The starting design is an 84-residue minibinder that rests its second helix against a DksA C4-type domain-containing protein from Desulfovibrio. Its first and third helices add contacts on either side, several of them salt bridges. All structures and binding outcomes here are computer predictions, not measurements.

The target's sequence: MALDMVKGMEFKQVLELIQSGKPEQARALLAQLQESFLNLCQENENLRRQMDEVTQILNLAESVEFDGQKYWLNEQFRKKGPYCQVCYDRDALLVRLQEHDKHWHCQGCGNLYLKRAQGMERKQGLRAVQGKTIPLFVD

The starting binder's sequence: SLLIALILIAAQYAIKKGKKSHVYFYIHAVLRIYYKDNGKDKEYEIAKKVFKEWYDKQMKDGGYYTKEELIKLGEEIEKEIAKQ

The predicted pose of the binder on its target:
């Protein structure tokens, strides 16, 4: 919703200056109001552009799914991972977890994730690939 | 403050999308846009440090967050930046 409360009060002041026979002061105030309005419009547009950039970054992360413990990356027709929860949450990095018999280990932050006892997950030995870190925000 | 409002909006977005755990990643996006992309690189590094310390505390409590905790995060970030 567009908001211009400043204009409401200060335009009344312009009118009062005209009625008081002070047209030069009225014109100066109107010029200031116009400049303030343009500055606010520019600020609003900058904020909208920043929100669009945030939305684009968030949509890029839409391919990242959380399983309650760790993250997985959906790429087209396959699911890659798992990736460390802490590295994604805290540091915005996709760090591949190293698989062990009873847990997953993050070489990036040292965290451990216990394996879930589930028959559907018996084929967990798919990816024991070392240490590719994927930064999601590049400095 | 505008920073706190953006953090709360990011949290509402994560909840609306059914991706509550992604709020932390979304806060990274907020901090980058709010500070780094506006030429405030020094403030951005401070904000990231404060966020990581805040996150570590949240994780010891099971990764839980409330609106009040998100407001406190924003307040701590602004407080630490003001010390510089």
């Amino acid at each position: 919703m567009a908001l211009d409360m400043v204009k409401g009060m200060e335009f009344k002041q312009v009118l009062e200056l005209i009625q008081s026979g002070k047209p030069e002061q009225a014109r100066a105030l109107l010029a200031q109001l116009q400049e303030s309005f343009l500055n606010l419009c520019q600020e609003n547009e900058n904020l909208r552009r920043q929100m669009d950039e945030v939305t684009q970054i968030l949509n890029l992360a839409e391919s990242v799914e959380f399983d309650g413990q760790k993250y997985w990356l959906n790429e087209q027709f396959r699911k890659k991972g798992p990736y460390c929860q802490v590295c994604y949450d805290r540091d915005a990095l996709l760090v591949r977890l190293q698989e062990h018999d009873k847990h997953w280990h993050c070489q990036g932050c040292g965290n451990l994730y216990l394996k879930r006892a589930q028959g559907m997950e018996r084929k967990q030995g798919l990816r024991a690939v070392q240490g590719k870190t994927i930064p999601l925000f590049v400095d | 403050s505008l920073l706190i409002a953006l953090i709360l909006i990011a949290a509402q977005y994560a909840i609306k999308k059914g991706k509550k755990s992604h709020v932390y990643f979304y806060i990274h996006a907020v901090l980058r846009i709010y500070y780094k992309d506006n030429g405030k690189d020094k403030e951005y590094e401070i904000a990231k440090k404060v966020f990581k310390e805040w996150y570590d505390k949240q994780m010891k409590d099971g990764g839980y967050y409330t609106k009040e905790e998100l407001i406190k995060l924003g307040e701590e970030i602004e407080k630490e930046i003001a010390k510089q």

Mutations are always in the binder, and the residues they touch are the target's unless stated otherwise. Each candidate is built from the working design, the best so far, and compared with it.

Arg32, in the binder's second helix, lies against Phe137 and hydrogen-bonds to the Val138 backbone. Is mutating arginine 32 to tyrosine predicted to favour binding or disfavour it? It strongly disfavours it, and no reliable bound structure emerges. A rigid ring probably cannot follow arginine's path to that backbone.

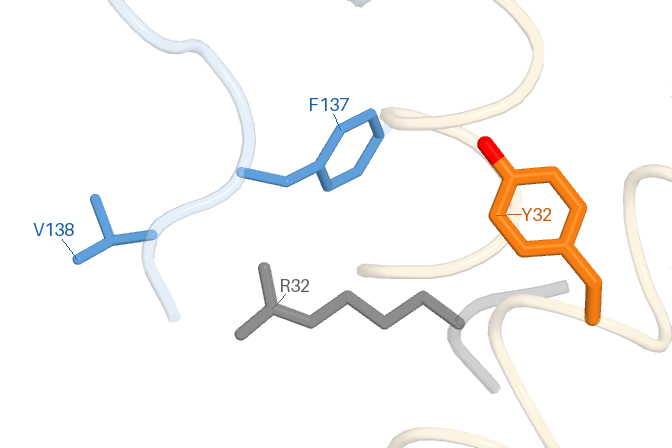
Arginine 32 to tyrosine, overlaid on the earlier pose near Phe137 and Val138, with the old side chain gray, the new orange and the target's residues blue. Throughout, dashed lines are the polar contacts of just the one model drawn; a bond that most other predictions lack is treated as absent in the text.

His28, on the same helix, hydrogen-bonds to the backbones of Asp89 and Arg90 and touches Arg90, Asp91, Ala92 and Phe137. True or false: with histidine 28 to glutamine, predicted binding falls below the working design's. True, far below, and the binder's placement becomes uncertain. Glutamine can hydrogen-bond too, but its flexible chain may fit this spot poorly.

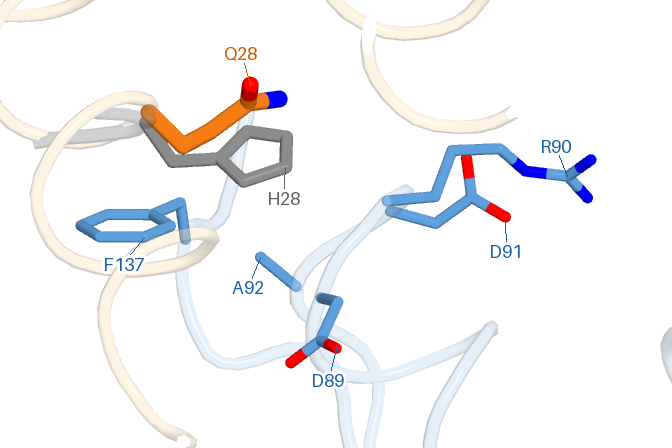
Histidine 28 to glutamine, overlaid on the earlier pose beside Asp89, Arg90 and Phe137.

Phe25, in the second helix, contacts Ile57, Ala61, Tyr88, Ala92, Leu136 and Phe137. Lys52, in the third, touches Arg90 and pairs with Asp91. What affinity change is expected from phenylalanine 25 to isoleucine together with lysine 52 to arginine? An increase, so both mutations enter the working design. Ile25 keeps the old contacts except Ile57 and Ala61, while Arg52 retains the salt bridge despite sitting near Arg90's like charge. The contacts do not explain the gain, and neither mutation can be credited alone.

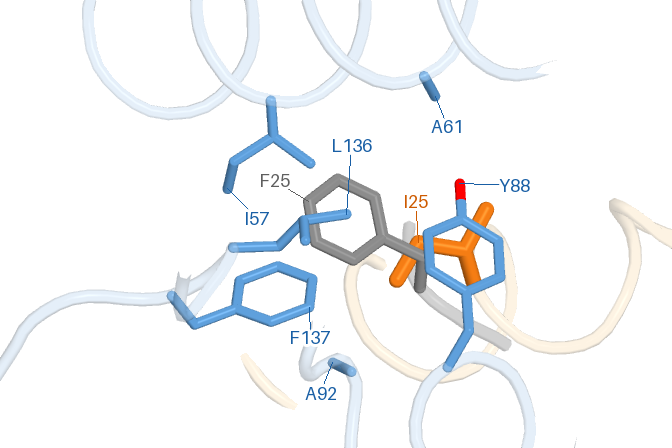
Phenylalanine 25 to isoleucine, among Ile57, Ala61, Tyr88, Ala92, Leu136 and Phe137.

The binder's His28 now no longer leans on Arg90, but keeps both backbone hydrogen bonds. Does histidine 28 to glutamine here give the target a stronger predicted partner? No, a much weaker one, with no dependable pose. The difficulty seems local to position 28.

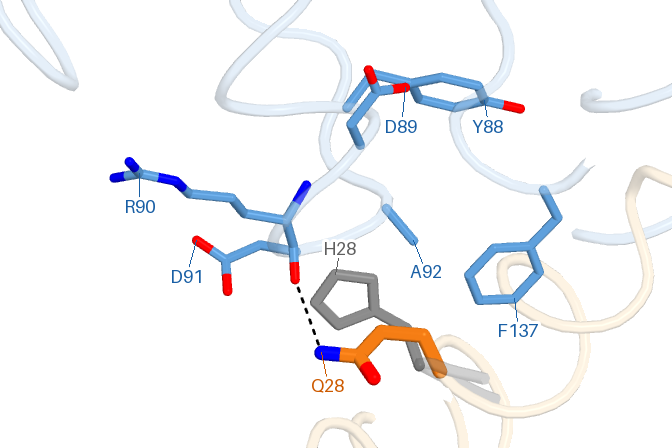
Histidine 28 to glutamine, near Asp89, Arg90, Ala92 and Phe137.

In this working design, Arg32 adds salt bridges with Glu53 and Asp139 to its earlier contacts. Does arginine 32 to tyrosine reduce predicted binding? Yes, sharply, and the complex cannot be placed with confidence. A neutral ring is probably a poor substitute for a positive charge between two acids.

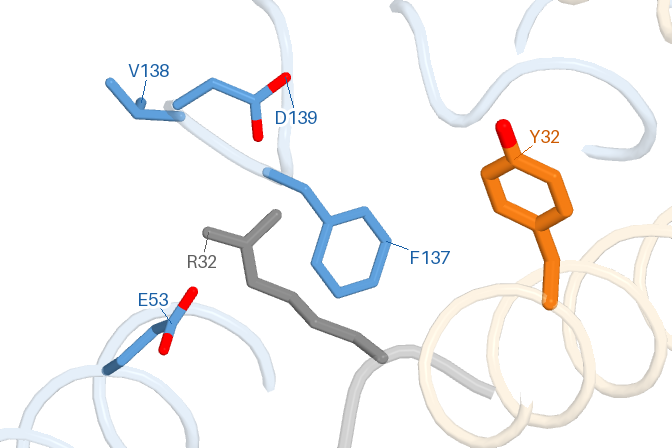
Arginine 32 to tyrosine, overlaid on the earlier pose near Glu53, Phe137, Val138 and Asp139.

The next candidate combines histidine 28 to glutamine, at the Asp89 and Arg90 backbones, with lysine 72 to glutamate, at a fourth-helix position with no lasting target contact. Should the pair favour binding or disfavour it? The prediction heavily disfavours it and offers no trustworthy pose. Gln28 alone does the same, so Glu72's effect is unknown.

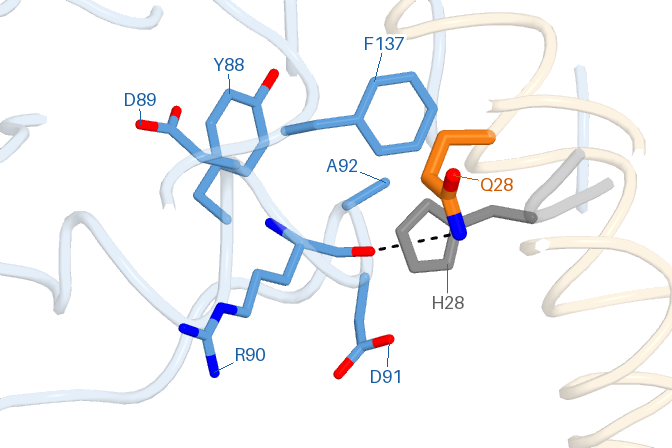
Histidine 28 to glutamine, beside Asp89, Arg90, Asp91 and Phe137.

Lys17, in the binder's first helix, forms a salt bridge with Glu62. True or false: with lysine 17 to valine, the binder is expected to bind less well. True, much less well, with no settled position on the target. Valine cannot pair with the acid, and its branched shape may also unsettle the helix.

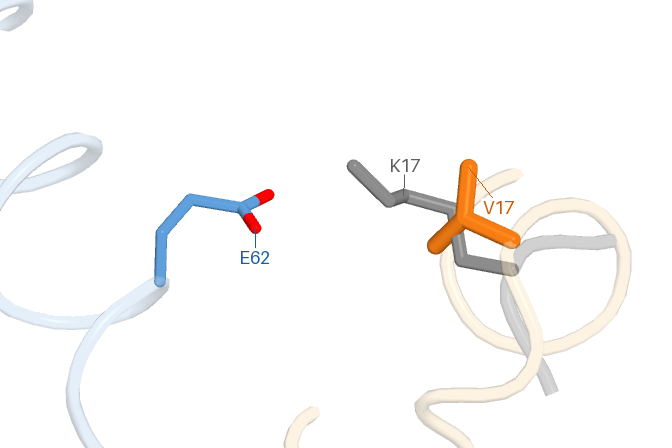
Lysine 17 to valine, overlaid on the earlier pose near Glu62.

Lys19, in the following loop, also pairs with Glu62. What is the expected affinity change for lysine 19 to arginine? A large decrease, without a convincing bound structure. The charge is preserved, so the bulkier tip may be responsible, though the contacts do not show why.

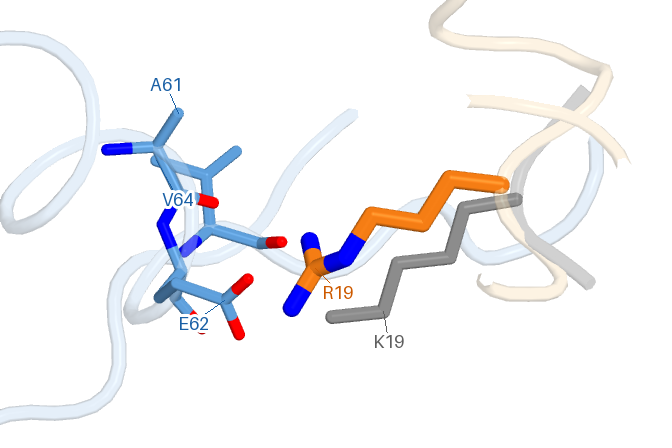
Lysine 19 to arginine, overlaid on the earlier pose near Ala61, Glu62 and Val64.

The binder's Arg52 pairs with Asp91 while lying against the positive Arg90. Does arginine 52 to serine make a stronger partner in the prediction? No, an equivalent one, so Arg52 stays. Ser52 still touches Arg90, and losing an attraction and a repulsion together may roughly cancel.

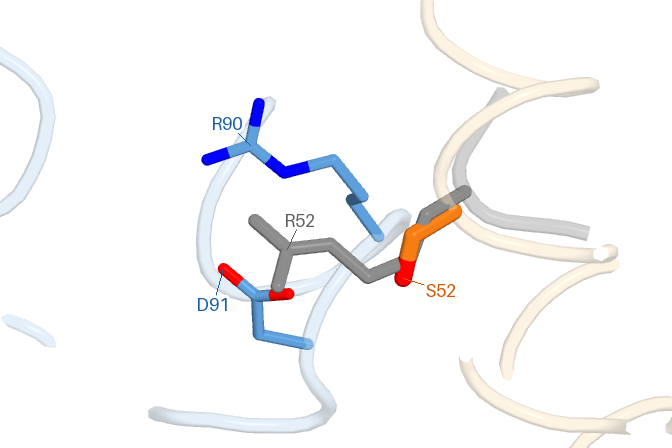
Arginine 52 to serine, beside Arg90 and Asp91.

Asp37, in the second helix, touches Gln50, hydrogen-bonds to it through the binder's backbone, and sits near the negative Glu53. Does aspartate 37 to tyrosine reduce modelled binding? No, it increases it, and Tyr37 joins the working design. The tyrosine rests on Gln50 and Val54 and hydrogen-bonds to Glu53 and the Gln50 backbone. Trading repulsion for a hydrogen bond and more packing likely outweighs the binder's Ile25 losing touch with Phe137.

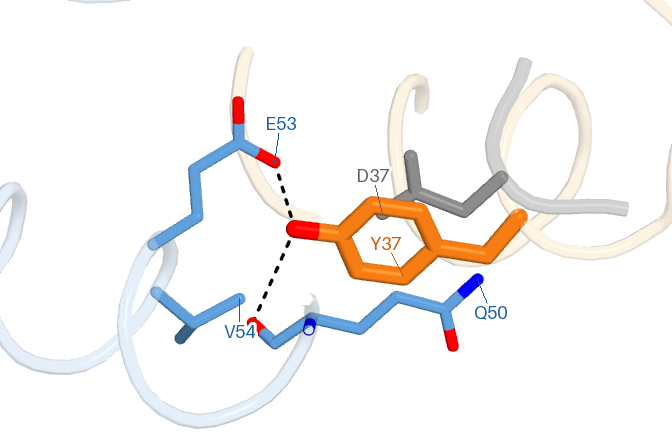
Aspartate 37 to tyrosine, with Gln50, Glu53 and Val54.

With Tyr37 in place, the binder's Arg32 still contacts Glu53, Phe137, Val138 and Asp139. Is arginine 32 to tyrosine now predicted to favour binding or disfavour it? It disfavours it, though less drastically than before. Tyr32 touches Gln50, Val54 and Phe137 and hydrogen-bonds to Glu53, but the salt bridges and Val138 bond disappear. Tyr37 loses both hydrogen bonds and its Val54 contact, suggesting that the two rings compete for one patch.

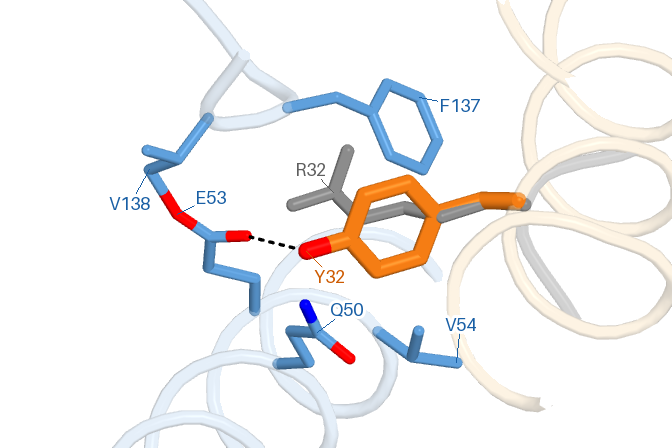
Arginine 32 to tyrosine near Gln50, Glu53, Val54 and Phe137, with the old binder overlaid on the new pose.

Tyr26, in the second helix, rests on Leu58. Tyr55, in the third, covers Val86, Asp89 and Arg90 and hydrogen-bonds to Asp89. True or false: tyrosine 26 to tryptophan with tyrosine 55 to glutamine lowers predicted binding. True, greatly, leaving no credible pose. Tryptophan may crowd Leu58, or glutamine may fail to replace the ring's broad contact; this candidate cannot separate the two.

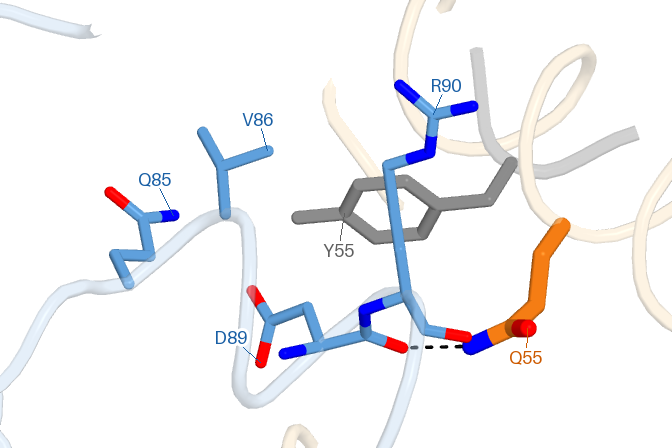
Tyrosine 55 to glutamine, near Gln85, Val86, Asp89 and Arg90.

The binder's His28 holds the Asp89 and Arg90 backbones, and its third-helix Phe51 lies on Arg90. What affinity change is expected from histidine 28 to asparagine with phenylalanine 51 to tyrosine? None to speak of, and neither is kept. Asn28 retains the Asp89 bond and touches Ala92 and Phe137. Tyr51 stays on Arg90 and adds a bond to the Asp89 backbone, while the binder's Lys48 loses its salt bridge with Asp139. Asparagine may mimic histidine's reach better than glutamine does, or Tyr51 may compensate.

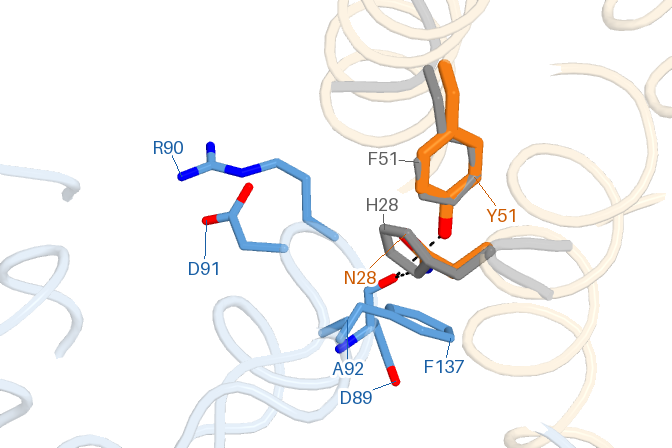
Histidine 28 to asparagine and phenylalanine 51 to tyrosine, near Asp89, Arg90, Ala92 and Phe137.

Ala29, midway along the second helix, touches only Phe137. Does alanine 29 to isoleucine give the target a stronger predicted partner? Yes, and Ile29 is carried forward. It reaches Val54, Ile57 and Leu58 as well as Phe137, apparently filling hydrophobic space that alanine leaves empty.

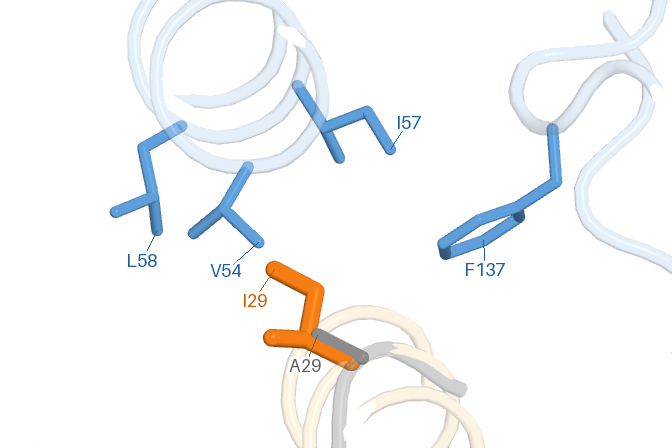
Alanine 29 to isoleucine, among Val54, Ile57, Leu58 and Phe137.

Asp56, in the third helix, forms a salt bridge with Arg90. Does aspartate 56 to glutamate reduce computed binding? No, it holds about level, and Asp56 remains. Glu56 keeps the bridge and adds some packing against Arg90, so either length of acid seems to serve.

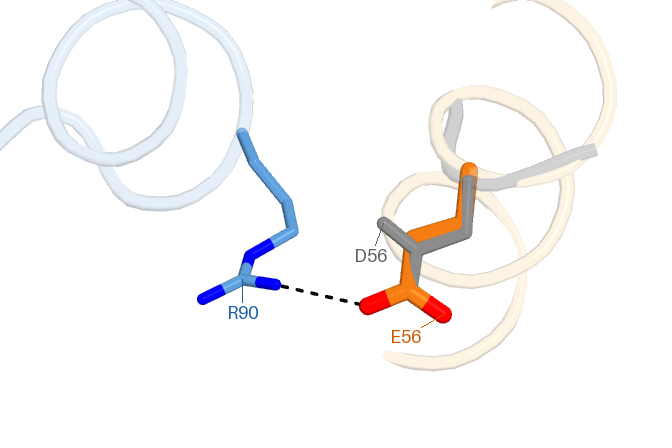
Aspartate 56 to glutamate, beside Arg90.

His22, early in the second helix, nestles against Ala61 and Val64 and hydrogen-bonds to both backbones. Is histidine 22 to lysine predicted to favour binding or disfavour it? It disfavours it badly. Lys22 finds no stable contact and the binder shifts, breaking the links from its Lys17 and Lys19 to Glu62 and from its Ser21 to Tyr71. The compact ring probably anchors this end of the interface.

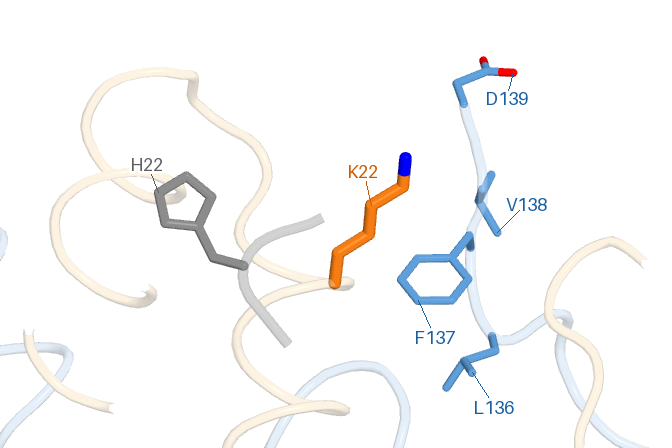
Histidine 22 to lysine, with Leu136, Phe137, Val138 and Asp139 drawn and the old binder overlaid on the new pose.

The best design overall carries Ile25, Ile29, Tyr37 and Arg52. It is predicted to bind far better than the starting design, with a confidently modelled interface.

Its sequence: SLLIALILIAAQYAIKKGKKSHVYIYIHIVLRIYYKYNGKDKEYEIAKKVFREWYDKQMKDGGYYTKEELIKLGEEIEKEIAKQ

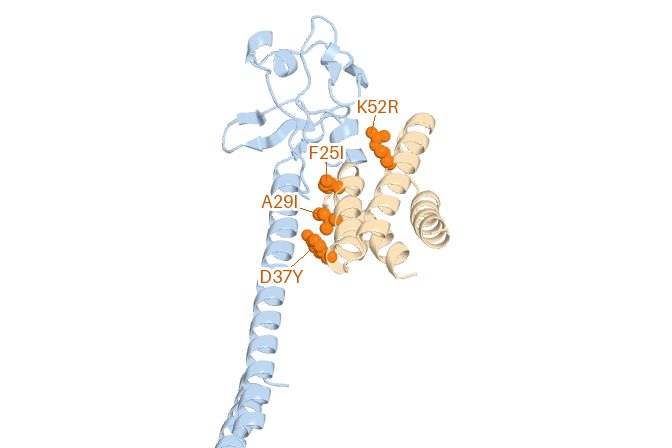
The final complex, with the target pale blue, the binder pale orange and the side chains that differ from the start as orange spheres.

For this target, the predictions favour a hydrophobic centre on the binder's second helix. Ile29 fills the space by Val54, Ile57, Leu58 and Phe137, and Ile25 meets Tyr88, Ala92 and Leu136. Around that centre they favour compact hydrogen-bonding side chains: histidine at 22, and histidine at 28, where asparagine is tolerated alongside Tyr51. Near Glu53, they favour arginine at 32, which also reaches Asp139, and tyrosine rather than aspartate at 37.

At the edges, the binder's lysines at 17 and 19 are best left facing Glu62, while 52 tolerates serine and 56 takes either acid. The predictions argue against Val17, Arg19, Lys22, Gln28, Tyr32 and the combination of Trp26 with Gln55.